# Minibinder variants against the PgaB C-terminal domain protein

The target is the poly-beta-1,6-N-acetyl-D-glucosamine N-deacetylase PgaB C-terminal domain-containing protein from Enterobacteriaceae.

Target sequence: MKADIFSRVAWQLRTRSGVNIYAWMPVLSWDLDPTLTRVKYLPTGEKKAQIHPEQYRRLSPFDDRVRAQVGMLYDDLAGHAAFDGILFHDDALLSDYEDASAAAIAAYQQAGFSGSLSEIRQNPEQFKQWTRFKSRALADFSVGLLKYFRT

Starting binder: GVKVKVFDLKYFRVIVIEEDDSAIIKVYDKETGKRVSQNAASLYKPPIFILPRKKGRKVLVVIENGKVKVLEGKDLENYFRENNIVVIPIFPQ

In silico complex, binder last:
């Protein structure tokens, strides 16, 4: 549990009055359980997917454990602080070469996408559907986090 | 049908693609042409606020009651002031 982070935020919110307090929250770029799946980047011609060296170190939204643990983090925050709103970071982003993690590939196969990511990108109709699939997955996850902030 | 709204600001271009009761929001850095952010949202569910940034520049996207506002610079600062909003970063790097 990240109790010291949430305790600090709760203290700050309790000492402020007469304002609307908005939390500016990461969606995917959290330092949680180190065994959680990270988003992987696999550009054309590379053999091994790796964490993108210039982007946020994002947790994979296709790993069920990631969604559960980030959800618990948001729930814990809501239990310790009264926020009036949430502002999301710009870290809920996947490039055309992402997510190439094992969790993501399993999710693509389950959704009916076949072949490598390179093959998906080369087929215009599959590429369009795959891009929509990824965008909806990110949006559904982000919107689902709002349920913990009921006031 | 599909509605496309384009907000062409000083540092960002924001494209909002609305279909039925949802939207996809794409934010591009005009200097590089690269997509900085892509989020999807419901137009009619609880308000959603997105604050993308690049190289110290910010753009605020507000989706509320079926309407989308896209603000940067003084308009963004005025929005926070007019609504008495204080932003607390939860994950400072």
């Amino acid at each position: 549990m990240k109790a010291d982070i949430f305790s600090r935020v709760a203290w700050q919110l309790r000492t402020r009055s007469g304002v609307n307090i908005y939390a500016w929250m990461p969606v995917l770029s959290w330092d949680l359980d180190p065994t959680l799946t990270r988003v992987k980047y696999l550009p054309t011609g590379e053999k091994k997917a790796q964490i993108h060296p210039e982007q946020y170190r994002r947790l994979s939204p296709f790993d069920d454990r990631v969604r559960a643990q980030v959800g618990m983090l948001y729930d814990d925050l809501a239990g310790h602080a009264a926020f009036d709103g949430i502002l999301f970071h710009d870290d809920a982003l996947l490039s055309d070469y992402e997510d190439a993690s094992a969790a993501a590939i399993a999710a693509y196969q389950q959704a009916g996408f076949s072949g490598s990511l390179s093959e998906i990108r080369q087929n215009p109709e599959q590429f369009k559907q795959w891009t929509r699939f990824k965008s909806r997955a990110l949006a559904d996850f982000s919107v689902g986090l709002l349920k913990y902030f009921r006031t | 049908g599909v509605k496309v709204k384009v907000f062409d600001l000083k540092y960002f271009r924001v494209i909002v693609i609305e279909e039925d009761d949802s939207a996809i929001i794409k934010v591009y850095d005009k200097e590089t042409g690269k997509r900085v952010s892509q989020n999807a949202a419901s137009l009619y569910k609880p308000p959603i606020f997105i604050l993308p940034r690049k190289k110290g520049r910010k753009v605020l996207v507000v989706i509320e009651n079926g309407k989308v506002k896209v603000l940067e610079g003084k308009d963004l600062e005025n929005y926070f002031r007019e609504n008495n909003i204080v932003v607390i970063p939860i994950f400072p790097q």

All structures and binding effects here are predicted, and none is measured.

## Round 1: Val36Leu

Binder Val36 grazes target Asp90 and Leu93. Leucine leaves predicted binding unchanged, so the starting design remains the baseline. The longer side chain makes the same marginal contacts and apparently adds little buried surface.

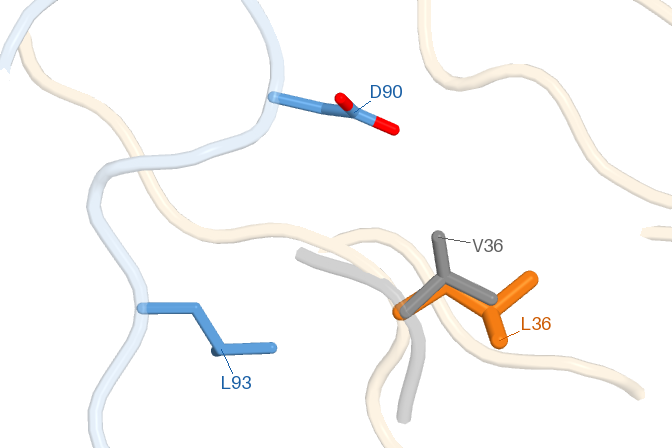
Val36Leu beside target Asp90 and Leu93, with the old side chain gray, the new one orange and target residues blue. Here and below, any dashes link polar atoms that lie close in one sampled model; only those that persist from model to model count as bonds in the text.

## Round 2: Val87Ile

Val87, in the binder's last strand, rests against target Trp24 and Leu87. The mutation performs comparably in silico and is not kept. Isoleucine retains only Trp24, while binder Leu51 loses target Leu87 and binder Pro89 loses Trp24. This hydrophobic cluster seems to tolerate some rearrangement.

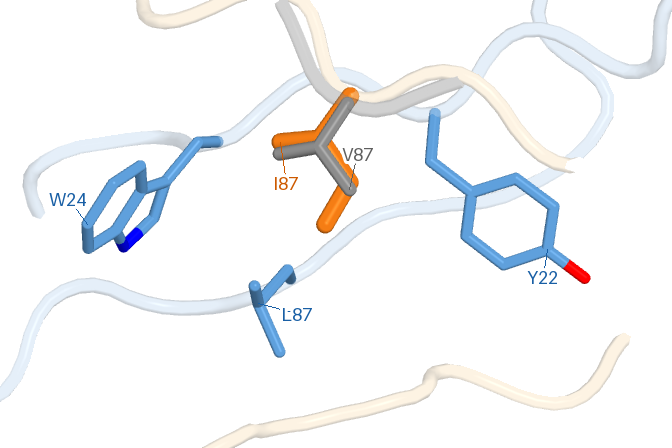
Val87Ile with target Tyr22, Trp24 and Leu87.

## Round 3: Asn39Ser, Leu60Phe, Pro89Ile

Binder Asn39 and Leu60 brush target Ala92 and Leu87, respectively, and Pro89 lies against target Trp24. Together the mutations bring no predicted change, and the baseline stands.

Ser39 skims target Phe88, Phe60 has no lasting contact, and Ile89 stays on Trp24. Binder Ser22 and Ile24 reach target Val143 and Ala139, but binder Arg53 leaves Trp24, so the changes may offset each other.

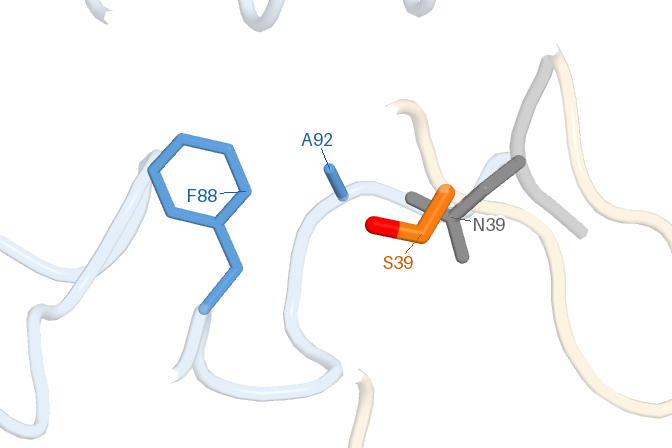
Asn39Ser with target Phe88 and Ala92.

## Round 4: Ile85Ser

Ile85, in the binder's last strand, leans on target Tyr22. Serine is predicted to impair binding and is dropped. The model no longer places the binder reliably. A small polar side chain probably covers the aromatic ring poorly and supports the strand less well than isoleucine.

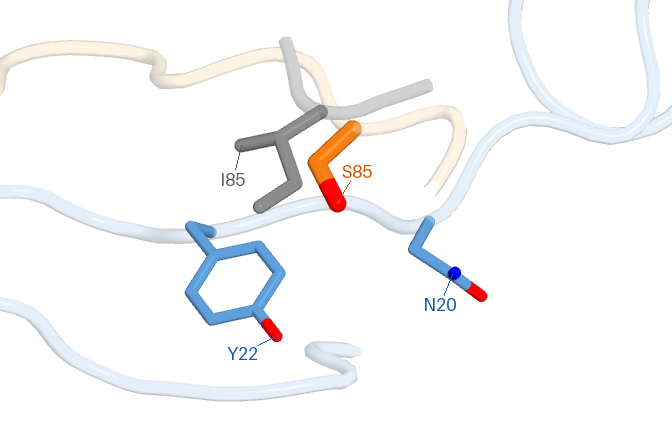
Ile85Ser with target Asn20 and Tyr22.

## Round 5: Phe91Ile

Phe91, in the binder's tail, lightly touches target Trp30. By the model, the variant is about as likely to bind, and the baseline is retained. Isoleucine finds no regular partner, which suggests that the ring contributes little.

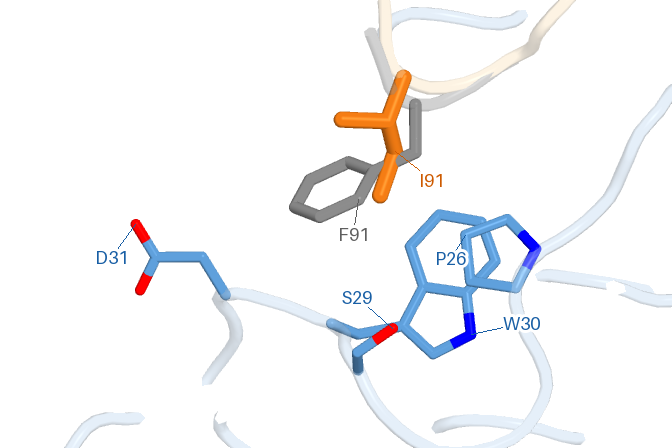
Phe91Ile with target Pro26, Ser29, Trp30 and Asp31.

## Round 6: Glu19Phe, Asn83Asp, Ile90Met

Binder Glu19 grazes target Arg132, and the backbone of Asn83 hydrogen-bonds to target Asn20. Binder Ile90 pairs with the backbone of target Trp24 and contacts Met25. The combination underperforms in silico and is discarded. Its placement is too uncertain to read new contacts, and no single mutation can be blamed.

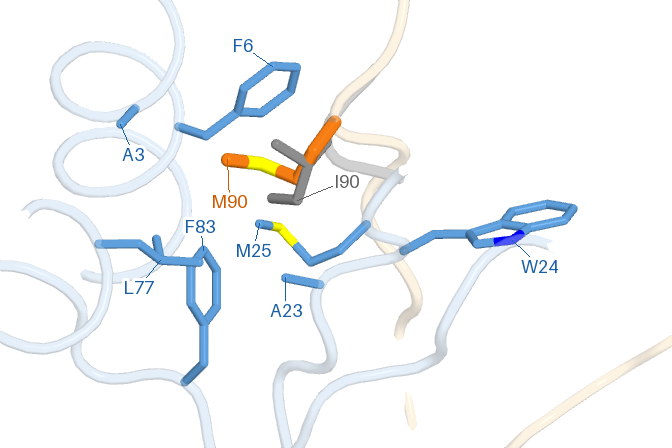
Ile90Met among target residues including Phe6, Trp24 and Met25.

## Round 7: Ala40Ile

Ala40, on a binder strand, faces Ala139 in a target helix. Predicted binding holds level, so alanine stays. Isoleucine also reaches target Leu138, suggesting room for a larger side chain but little reward for it.

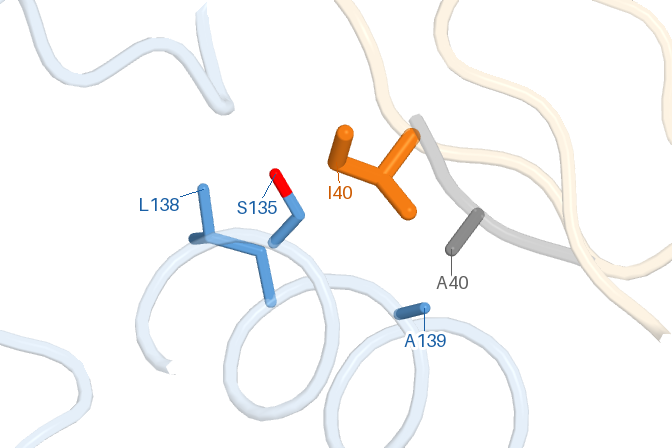
Ala40Ile with target Ser135, Leu138 and Ala139.

## Round 8: Ser42Tyr, Ile50Met, Pro52Lys

Of these binder strand residues, Ser42 has no persistent target contact, while Ile50 and Pro52 skim target Phe88 and Asp90. The set is predicted to improve binding and becomes the baseline.

Tyr42 lies across target Arg136, Ala139 and Asp140, hydrogen-bonding to the aspartate. Lys52 forms a salt bridge with target Asp90, and Met50 still only grazes Phe88. Salt bridges also link binder Glu19 and Asp20 to target Arg132, and binder Asp21 to Arg136. Some contacts go, including the hydrogen bond from binder Gln38 to target Ser135. Better helix coverage and charge pairing plausibly explain the gain, though the mutations are not tested separately.

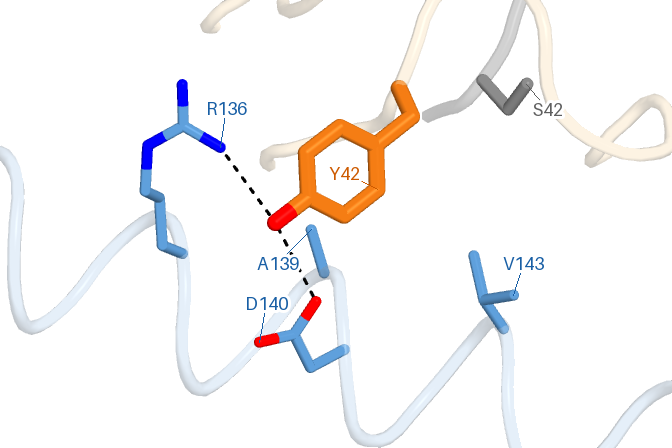
Ser42Tyr with target Arg136, Ala139, Asp140 and Val143.

## Round 9: Arg53Tyr

The binder's strand residue Arg53 rests on target Trp24. Tyrosine matches the baseline in silico and is not adopted. It keeps that contact, and binder Asn39 now meets target Asp90. A ring seems to cover the tryptophan about as usefully as arginine does.

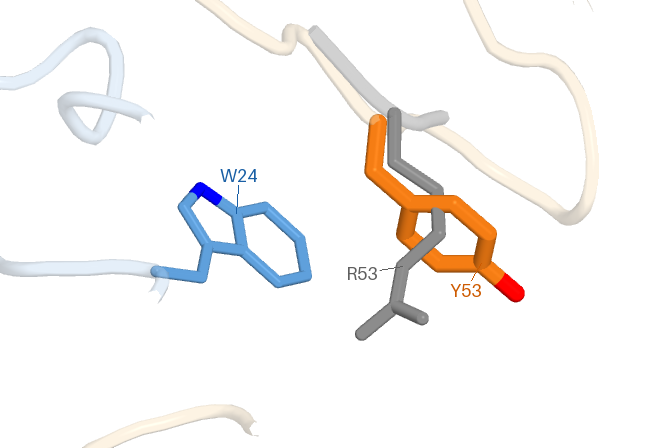
Arg53Tyr with target Trp24.

## Round 10: Pro89Leu

Pro89 ends the binder's last strand, against target Trp24. The result is a predicted loss, so proline remains.

Leucine still touches Trp24 and binder Ile90 gains target Leu77, but binder Asn84 loses its hydrogen bond to the backbone of target Gly18. Leucine's shape may disturb how the strand sits. Proline itself may not be essential, since isoleucine is tolerated alongside other mutations in round 3.

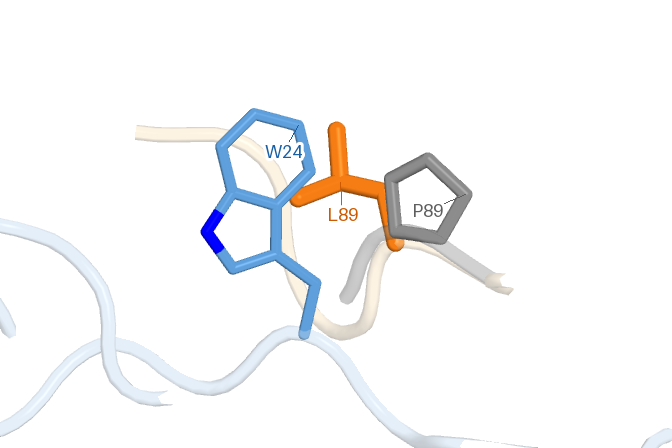
Pro89Leu with target Trp24.

## Round 11: Arg53Val

Binder Arg53, lying on target Trp24, is replaced by a short, branched residue. There is neither a predicted gain nor a loss, and arginine stays. Valine holds Trp24, while binder Leu51 and Val86 pick up target Leu87 and Ile21. With tyrosine also tolerated, neither charge nor size appears decisive here on this baseline.

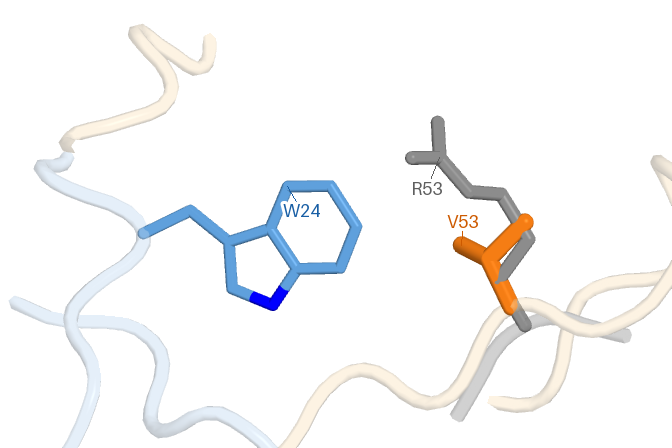
Arg53Val with target Trp24.

## Round 12: Ala40His, Asn84Leu, Ile88Val

In the baseline, binder Ala40 touches target Ser135. The loop residue Asn84 hydrogen-bonds to the backbones of target Gly18 and Asn20 and contacts Val19. Binder Ile88 meets target Ile21 and pairs with the backbones of Tyr22 and Trp24. The variant is less likely to bind, by the model, and is set aside.

His40 extends to target Arg136 and Ala139, Leu84 keeps only its backbone pairing, and Val88 trades Ile21 for target Phe6 while staying paired. Lost side-chain contacts at 84 or 88 may be responsible, but the histidine cannot be excluded.

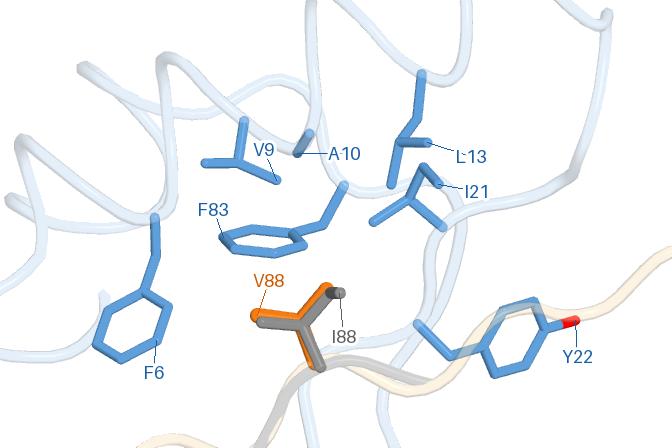
Ile88Val among target residues including Phe6, Ile21 and Tyr22.

## Round 13: Pro47Gln

Pro47, early in a binder strand, makes slight contact with target Leu146. Glutamine brings a large predicted gain and joins the baseline.

Gln47 settles against target Phe88. Binder Met50 gains a backbone hydrogen bond to target Trp24 and a contact with target Leu87. Proline restricts the backbone and lacks an amide hydrogen, so removing it may let the whole strand seat better. That could matter more than glutamine's own chemistry.

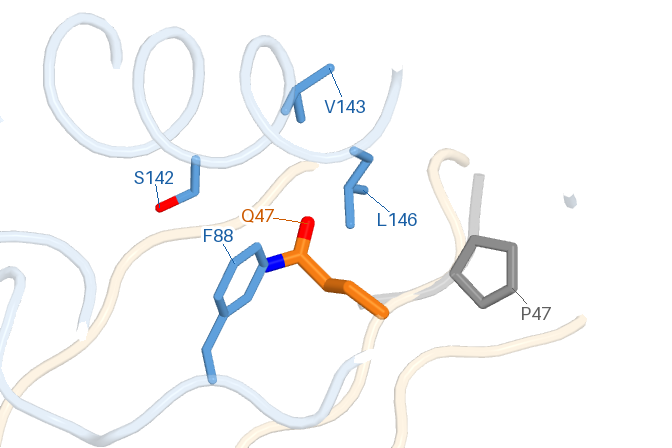
Pro47Gln with target Phe88, Ser142, Val143 and Leu146.

## Round 14: Val86Asn

Binder Val86 contacts target Val19 and Ile21 and pairs with the backbones of Asn20 and Tyr22. The predicted effect is neutral, and valine is retained. Asparagine gives up the hydrophobic contacts but preserves the pairing, while binder Ile90 reaches target Trp30. The backbone may do most of the work here.

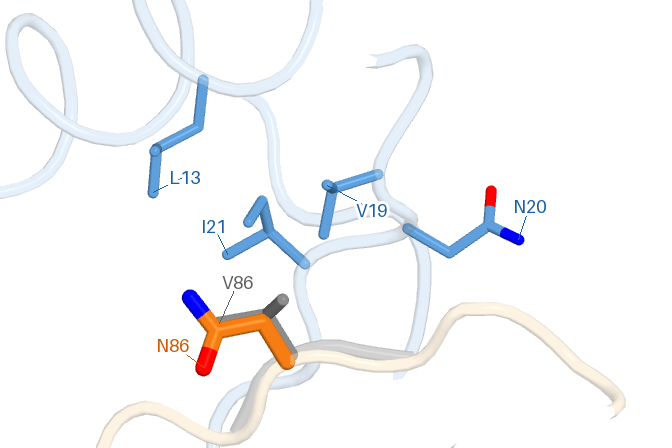
Val86Asn with target Leu13, Val19, Asn20 and Ile21.

## Round 15: Ser22Leu

Ser22, on a binder strand just after an acidic loop, has no consistent target contact. Leucine outperforms it in silico and is carried forward. It lies against target Arg136, probably covering the nonpolar stem of the arginine while binder Asp21 pairs with the charged tip.

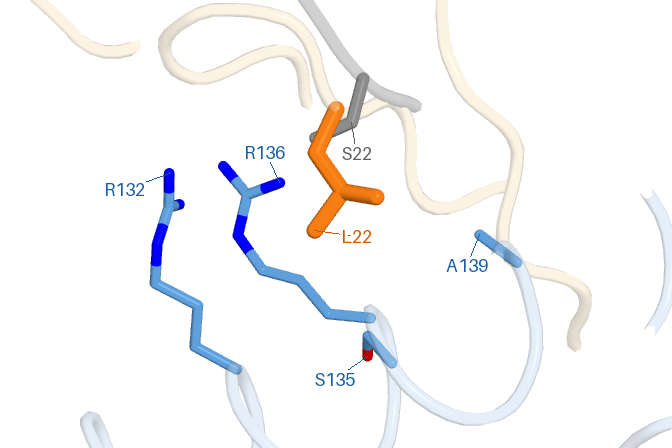
Ser22Leu with target Arg132, Ser135, Arg136 and Ala139.

## Round 16: Asp20Trp

Asp20, in that binder loop, forms a salt bridge with target Arg132. Predicted binding is about the same with tryptophan, so the baseline stands. The new ring makes no stable target contact. The bridge seems dispensable, perhaps because binder Glu19 also pairs with Arg132.

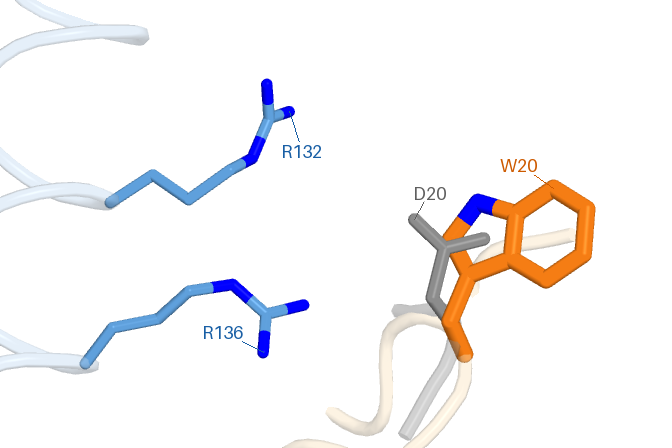
Asp20Trp with target Arg132 and Arg136.

## Round 17: Tyr42His

Binder Tyr42 covers target Ala139 and Asp140 and hydrogen-bonds to the latter. Histidine ties with it in silico and is not taken up. It keeps these interactions and also touches target Arg136 and Val143, suggesting that either polar ring can fill the role.

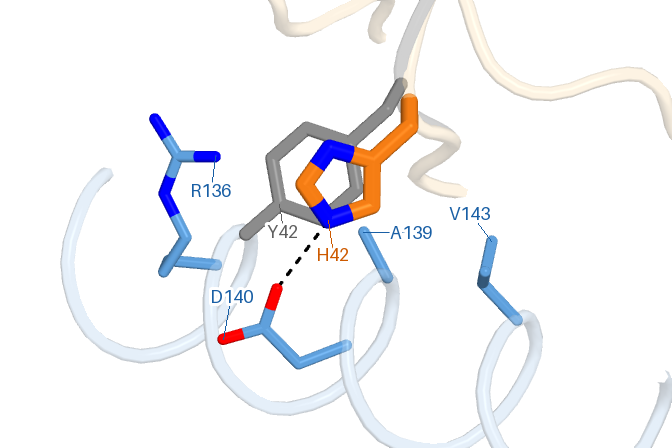
Tyr42His with target Arg136, Ala139, Asp140 and Val143.

## Round 18: Phe12Tyr, Tyr28Phe, Lys52Gln

Binder Phe12 and Tyr28 have no sustained target contacts, and Lys52 now rests on target Trp24. The model finds this variant about as likely to bind, leaving the baseline unchanged.

Both aromatics remain unengaged, and Gln52 only brushes Trp24. Binder Arg53 and Ile90 gain target Tyr56 and Ala23, while binder Val87 loses target Leu87. A positive charge at 52 appears unnecessary in this setting.

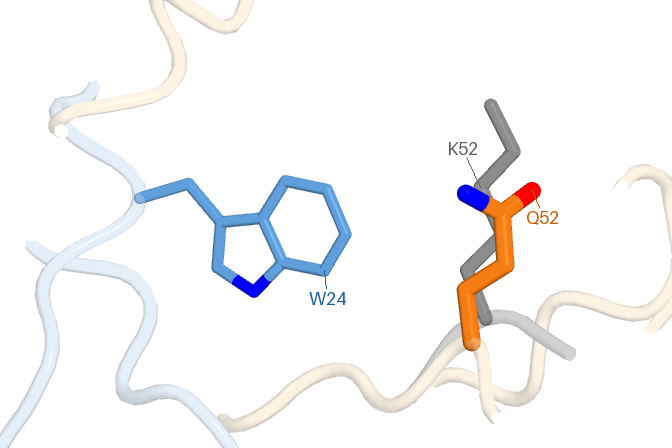
Lys52Gln with target Trp24.

## The final design

The best design is the baseline from round 15, carrying Ser22Leu, Ser42Tyr, Pro47Gln, Ile50Met and Pro52Lys. It far outperforms the start in silico, and its interface is predicted with confidence.

Final binder: GVKVKVFDLKYFRVIVIEEDDLAIIKVYDKETGKRVSQNAAYLYKPQIFMLKRKKGRKVLVVIENGKVKVLEGKDLENYFRENNIVVIPIFPQ

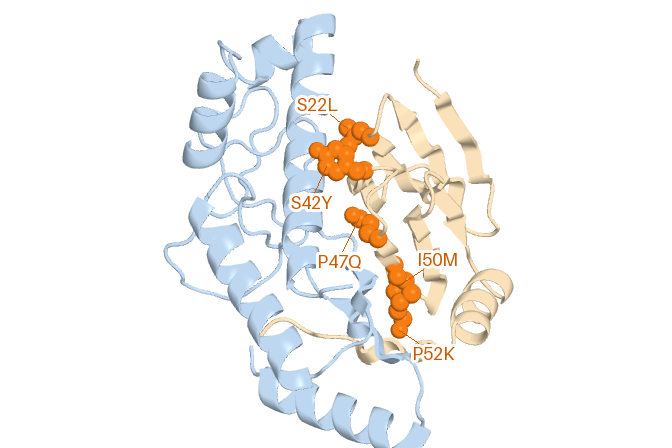
The final complex, with the target pale blue, the binder pale orange and side chains that differ from the start as orange spheres.

## What this target wants

The predictions favor backbone pairing between binder residues 84 to 90 and target Asn20, Tyr22 and Trp24, supported by hydrophobic side chains. Binder Ile85 covers Tyr22, Val87 and Pro89 cover Trp24, and Ile88 meets target Phe6 and Ile21.

They also favor a binder strand at 47 to 53 without proline at 47. In the final model, binder Ile48 and Met50 pair with the backbone of target Phe88, replacing binder Phe49 in that role, which suggests a shift in register. Met50 supplies hydrophobic contact with target Trp24 and Leu87, and binder Arg53 takes over the salt bridge to target Asp90.

Along the target helix, the preferred features are leucine at binder position 22 against Arg136 and a hydrogen-bonding ring at 42 facing Asp140. Acidic binder residues complement target Arg132 and Arg136, although Asp20 is replaceable.

The predictions argue against serine at binder position 85, leucine at 89, and the combinations that alter Asn83 and Ile90 or Asn84 and Ile88. Extra hydrophobic bulk alone at 36, 40 or 87 brings no predicted benefit.